Shaping a minibinder against the arginine repressor

An aspartate, paired with a lysine after an alanine-rich stretch of helix, stands out at this site on the Bacillota arginine repressor. Every structure and outcome here is computed, and none rests on a binding measurement.

Target: MMYTKKRRLEKILELIEKQNIQTQDELVTYLNEAGYNVTQATVSRDIKNLRLVKVALDNNVFVYARSEQTNQKNFDEKLREVFSSSVISINPAGNIIVVKTISGAAQAAASAIDKAGFREIVGSIAGDDTIMIVTKTEKHSEYVCSKLSEMRS

Starting binder: SSDEQLAALLERAAREFDYAELKDFFSTVLRRMERAAGGDPRKRARVRRFRRLMERLIERKRRAEQ

This is the structural model for those sequences.
Amino acid sequence: MMYTKKRRLEKILELIEKQNIQTQDELVTYLNEAGYNVTQATVSRDIKNLRLVKVALDNNVFVYARSEQTNQKNFDEKLREVFSSSVISINPAGNIIVVKTISGAAQAAASAIDKAGFREIVGSIAGDDTIMIVTKTEKHSEYVCSKLSEMRS
Amino acid sequence: SSDEQLAALLERAAREFDYAELKDFFSTVLRRMERAAGGDPRKRARVRRFRRLMERLIERKRRAEQ
Repeated sequence: MMYTKKRRLEKILELIEKQNIQTQDELVTYLNEAGYNVTQATVSRDIKNLRLVKVALDNNVFVYARSEQTNQKNFDEKLREVFSSSVISINPAGNIIVVKTISGAAQAAASAIDKAGFREIVGSIAGDDTIMIVTKTEKHSEYVCSKLSEMRS
Repeated sequence: SSDEQLAALLERAAREFDYAELKDFFSTVLRRMERAAGGDPRKRARVRRFRRLMERLIERKRRAEQ
């Protein structure tokens, strides 16, 4: 056997994200095609262990998905959407980062940065359309800048 | 205007965040706006207007989750 229970569970999570899996039989089929050699009984237990639920995709189409208890990545994605919709530019200046925002949005954009929780940030201030962020070192500024740029895209 | 742009951003956040996330995010935004306003009466009035908007959005979210 080239798999563990952990690897099988990870594959199930991958499959339900990439495929519209409606039934346990479909999940069994996909797992067996991937070489996991599973039965419906095993998959049924895996579904309960992972706390998978069926959610509506369209009228009369229900697919397996993670429960809302695993929403941690979704919150980070929501913060990214707020940040990207408000930010115009991000530029380093030594250990300071200057973020330009649409007019009126700097406090909200800075709040999104606060919630992202960067340990490298000493502090920041925001005006109407500009945020100034201070980091401990220039290397930290480069790191934070790259991460903020990823949040914008 | 900047007020319209900020209002649109806050309304977008209200659509995306659940009740607990929205309360936490808006408290952070309000704290920053209050600190930035200091004693300036025009800025304080603006903060009060946006506080009322945020409170309405939070209450709407609360009702939708009942």

The binder has three helices. Initially, its R32 pairs with that aspartate, target D114, while its F17 rests against target F75, K78, L79 and V82. Each candidate makes changes to the parent, the best design so far.

1. Is predicted binding lower or higher after L9→V? Much higher. In the first helix, leucine presses against target V82, S86 and A108, whereas valine only grazes these and S85, I102 and A105. The shorter side chain may relieve crowding against this shallow surface. The candidate becomes the parent.

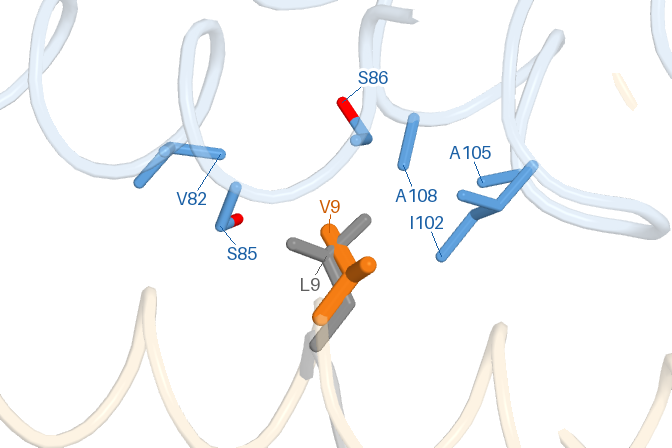
L9→V beside target V82, S86 and A108, with the old side chain gray, the new one orange and target residues blue. Each close-up shows one of several predicted models, with close polar atoms joined by dashes; some don't hold up in repeat predictions, and the text doesn't count them.

2. Do T28→H and K61→R bring a predicted gain in affinity? Yes, it improves. In the second helix, histidine adds hydrogen bonds to target S111 and D114, which threonine only leans on, and reaches K115. In the third, arginine meets target F62, where lysine has no lasting contact. Either could explain the gain, and both are carried forward.

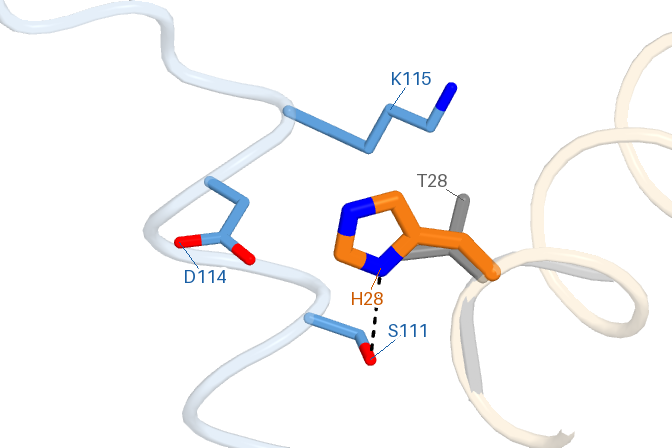
T28→H with target S111, D114 and K115, the old binder overlaid on the new pose.

3. Would you expect D18→W, E21→W and R60→Q to hold the target more firmly than the parent does? The prediction is far less firmly, and the candidate cannot be placed reliably. The parent's E21 forms a salt bridge with target K78, which tryptophan cannot do. Two bulky rings near the binder's first loop may also crowd the site, but the cause is uncertain.

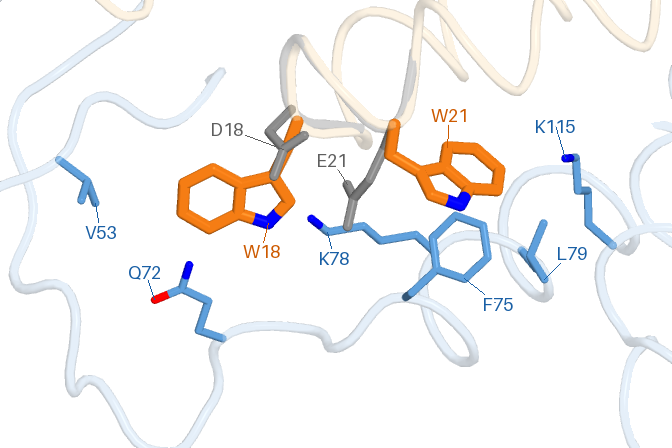
E21→W and D18→W overlaid on the parent's pose, near target F75, K78 and L79.

4. What do Q5→R, R12→Y and R15→Q do to predicted affinity? They lower it sharply. Along the first helix, position 5 loses its hydrogen bond to the backbone of target S103, position 12 trades a salt bridge with target E81 for a hydrogen bond, and position 15 lets go of target N59. These losses may add up, and the parent stays.

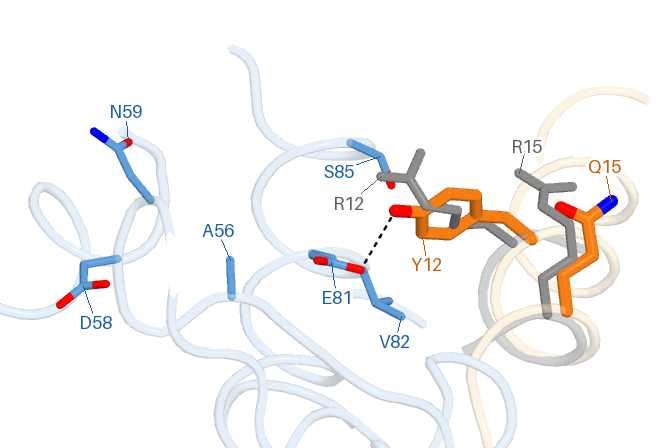
R12→Y and R15→Q with target D58, N59 and E81.

5. Is modelled binding lower or higher after R61→Y? Much lower. Arginine lies against target F62, while tyrosine finds no stable partner. A long, flexible side chain seems to reach that ring better than a rigid aromatic one, and this lone change shows that the third helix matters.

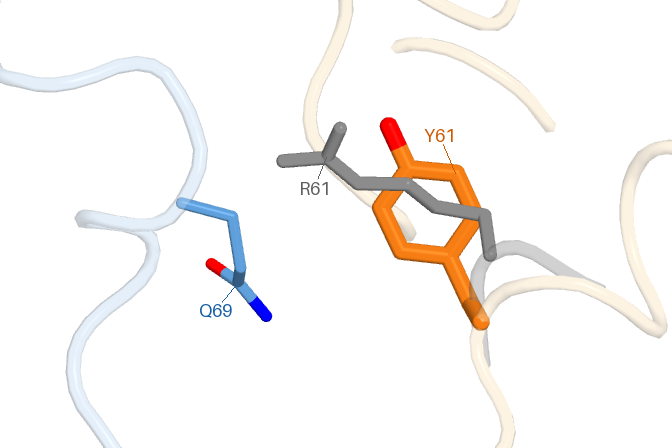
R61→Y near target Q69, the old binder overlaid on the new pose.

6. Are E16→Y and F17→M predicted to improve affinity? No, they reduce it. Tyrosine still touches target K78 and E81 but gives up the salt bridge to K73. In the adjoining loop, methionine keeps target F75 and K78 but misses L79 and V82, suggesting that it covers this hydrophobic patch less fully than a phenyl ring.

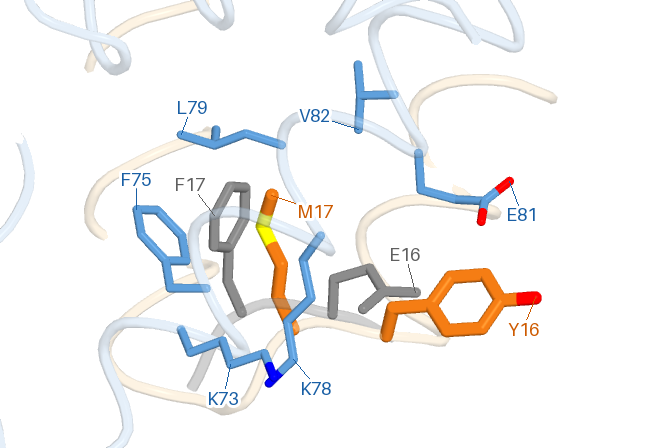
E16→Y and F17→M with target K73, F75, K78, L79 and V82.

7. Do you think R12→Y and E16→D leave the target more firmly bound? Far less firmly, as modelled. Tyrosine only brushes target E81, and the shorter acid pairs with target K78 instead of K73. The binder shifts, separating its F17 from target L79 and its R61 from target F62. New salt bridges evidently need not compensate for disturbed packing.

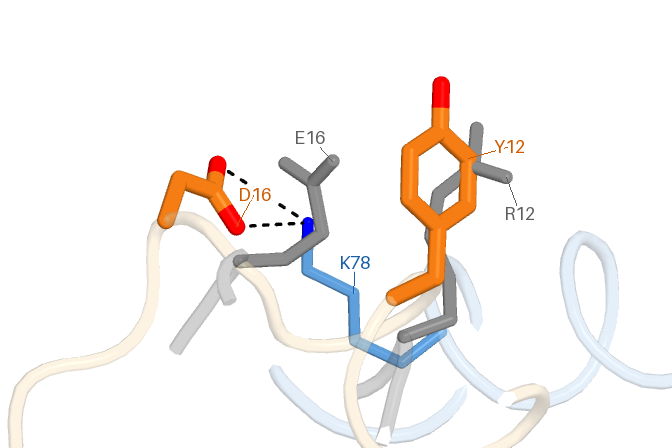
E16→D and R12→Y near target K78, the old binder overlaid on the new pose.

8. What does R60→I do to computed affinity? Nothing meaningful. Arginine's hydrogen bonds to target N59 and N60 give way to simple packing on N60, and binder Q66 gains a backbone hydrogen bond to target Y64. The lost bonds may be worth little, or be offset. The parent is retained.

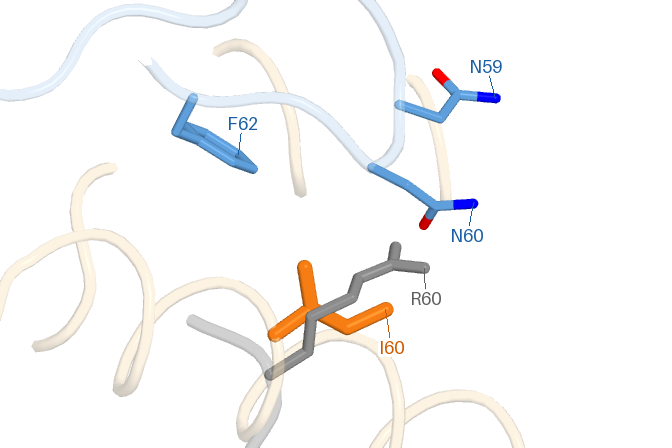
R60→I with target N59, N60 and F62.

9. Is predicted binding lower or higher after E16→K and E21→K? Lower. These glutamates pair with target K73 and K78, so reversing both charges probably turns attraction into repulsion. The binder adopts a different pose, its K16 pairing with target D129 but also lying near the positive K100.

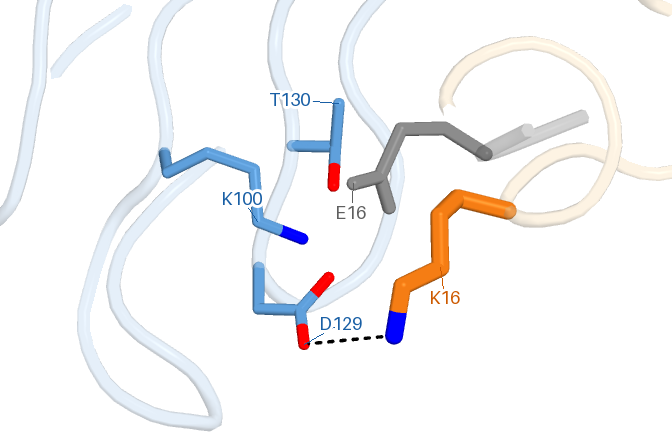
E16→K with target K100, D129 and T130, the old binder overlaid on the new pose.

10. Is L6→T a predicted gain in affinity? No, it is essentially unchanged. Leucine only skims the target around G104. Threonine's hydroxyl bonds to that glycine's backbone, while binder E16 loses a backbone hydrogen bond to target K78. The two may cancel, and the change is not kept.

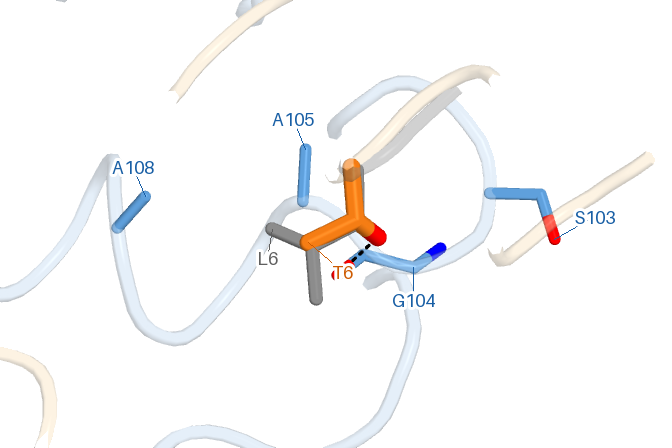
L6→T with target S103, G104, A105 and A108.

11. Would you expect a firmer hold from S2→Q, R12→E and H28→N? The computed hold is far weaker. Glutamine bonds to target S103, but glutamate at 12 loses the pairing with target E81 and may repel it. Asparagine keeps histidine's hydrogen bonds to target S111 and D114 without the ring's packing. The pose also shifts, so no single change can be blamed.

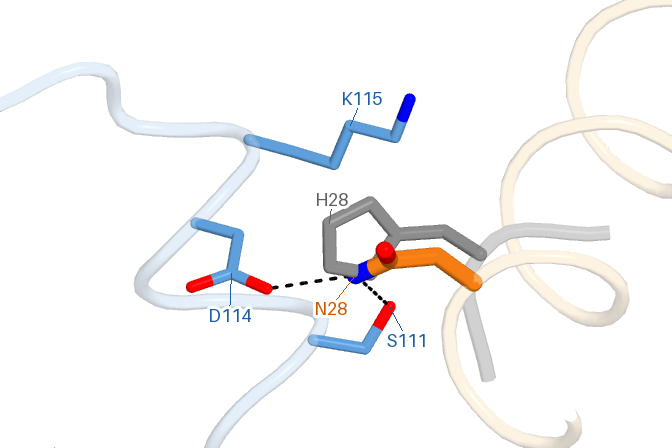
H28→N with target S111, D114 and K115.

12. What do Q5→N, R12→L and V29→M do to predicted affinity? They raise it. Asparagine preserves glutamine's contacts with target I102 and S103. Leucine gives up the salt bridge to target E81, lightly touching E81, V82 and S85. Methionine extends valine's contact with target A108 to Q107 and S111, and binder F25 gains target L79 and K115. Broader packing plausibly outweighs the lost charge pair, and all three changes enter the new parent.

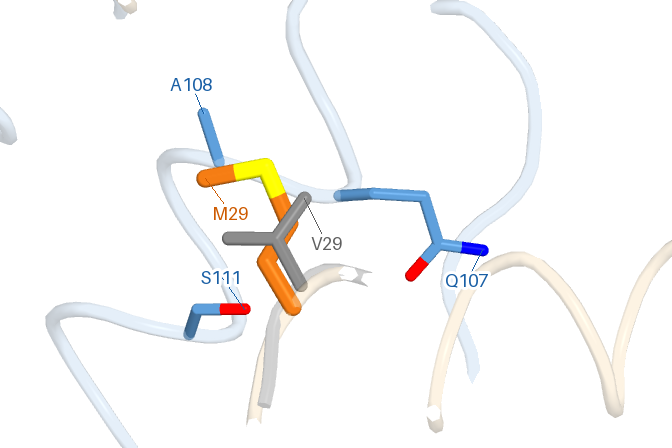
V29→M with target Q107, A108 and S111.

13. Is modelled binding lower or higher after R15→K, F17→M and E21→S? Lower. Lysine loses arginine's contacts with target A56, D58 and N59. Methionine retains only target K78, and serine replaces the salt bridge to K78 with a hydrogen bond. Positions 17 and 21 both leave target F75, which may leave the hydrophobic patch poorly covered.

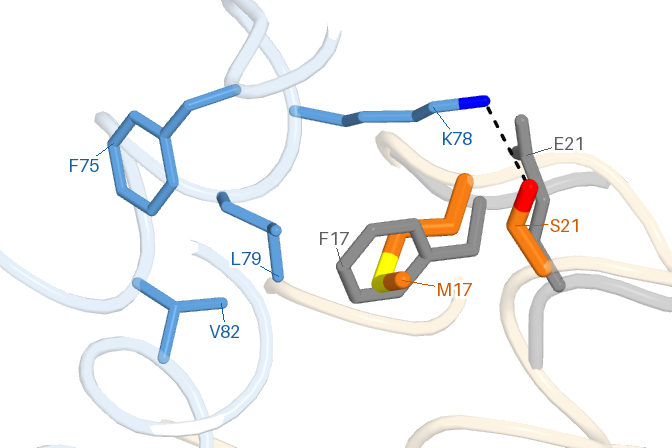
F17→M and E21→S with target F75, K78, L79 and V82.

14. Does R32→V bring a predicted gain in affinity? No, a large loss. From the second helix, arginine forms a salt bridge with target D114, hydrogen bonds to Q107 and S124, and lies against A110. Valine, short and nonpolar, reaches only Q107. Since this is the sole change, arginine's reach and polar tip appear central to the interface.

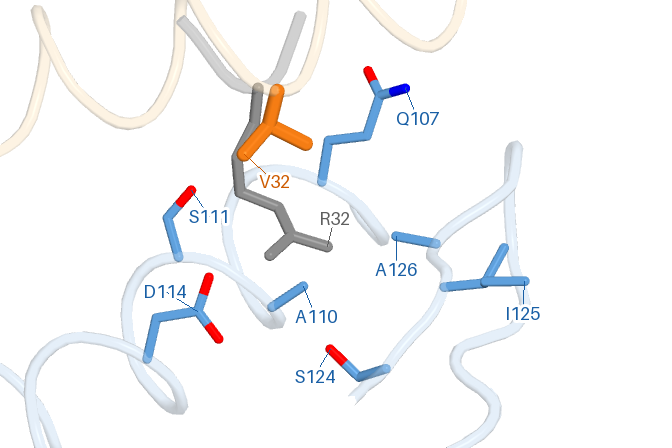
R32→V with target Q107, A110, D114 and S124.

15. Do you think S2→Y and L6→Y tighten the hold on the target? It is predicted to be far looser. Position 2 extends from target S103 to G104 and D128, and position 6 now presses on G104. Yet binder R15 and R32 lose hydrogen bonds to target N59 and Q107, respectively. Bulk near the start of the helix may pry the binder away elsewhere.

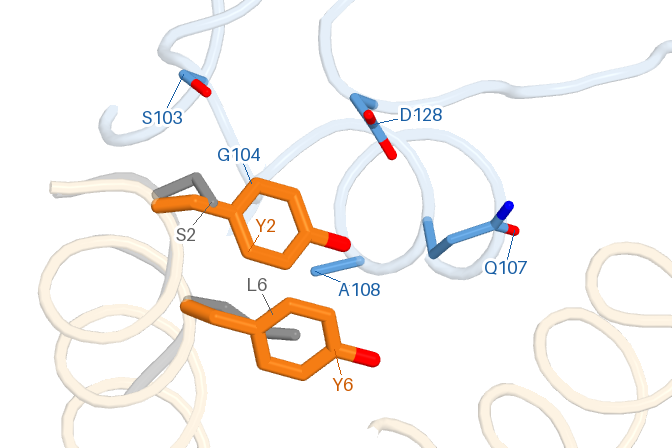
S2→Y and L6→Y with target S103, G104 and D128.

16. What do E11→Q, L12→K and R60→Y do to computed affinity? It holds about steady. Lysine restores a salt bridge to target E81, but position 11 releases target N59 and position 60 releases N59 and N60. The gain and losses may balance, or each may be small. The parent stays.

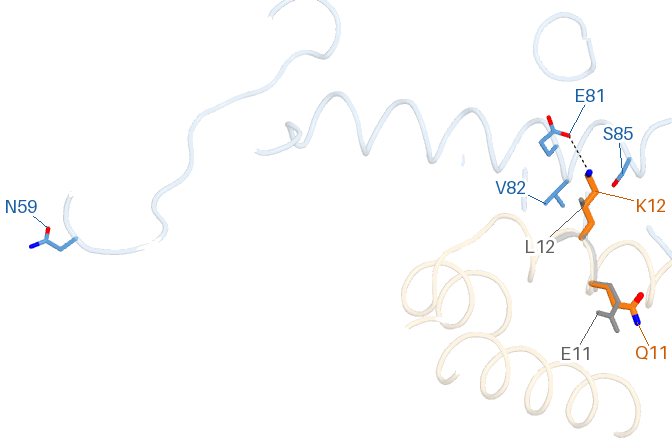
L12→K and E11→Q with target N59, E81, V82 and S85.

17. Is predicted binding lower or higher after V9→A? Neither; it is essentially the same. Valine touches the target only lightly, and alanine still grazes target S86 and A108. This fits the idea that valine's advantage over leucine comes from being smaller. Valine is retained.

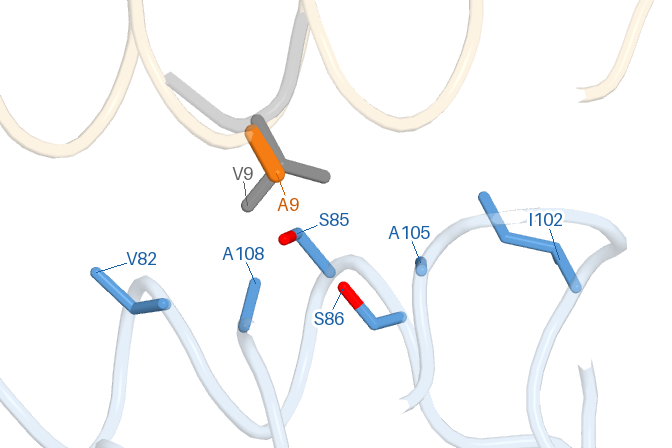
V9→A with target V82, S86 and A108.

The best design overall is candidate 12, predicted to bind far better than the start, with a confidently modelled interface. It carries Q5→N, L9→V, R12→L, T28→H, V29→M and K61→R.

Final binder: SSDENLAAVLELAAREFDYAELKDFFSHMLRRMERAAGGDPRKRARVRRFRRLMERLIERRRRAEQ

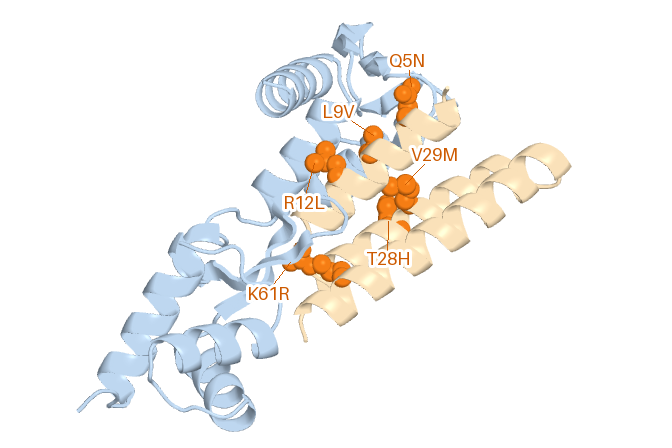
The final complex, with the target pale blue, the binder pale orange and side chains that differ from the start as orange spheres.

The predictions favor arginine at binder position 32, reaching target D114 and S124, arginine at 61 against target F62, and a small side chain at 9. Each is supported by a single change. With less certainty, because the evidence comes from combined changes, they favor phenylalanine at 17 on the patch around target F75, and glutamates at 16 and 21 facing target K73 and K78. The same caution applies to histidine at 28 beside target D114 and methionine at 29 over target A108. Binder F25 also sits in the hydrophobic core of the interface, though it is never varied.

Position 60 tolerates isoleucine, position 6 threonine, and position 12 appears to accept leucine or a positive charge. The predictions argue against leucine at 9, valine at 32, tyrosine at 61, paired aromatic rings at 2 and 6 or at 18 and 21, and positive charges facing the target's lysines.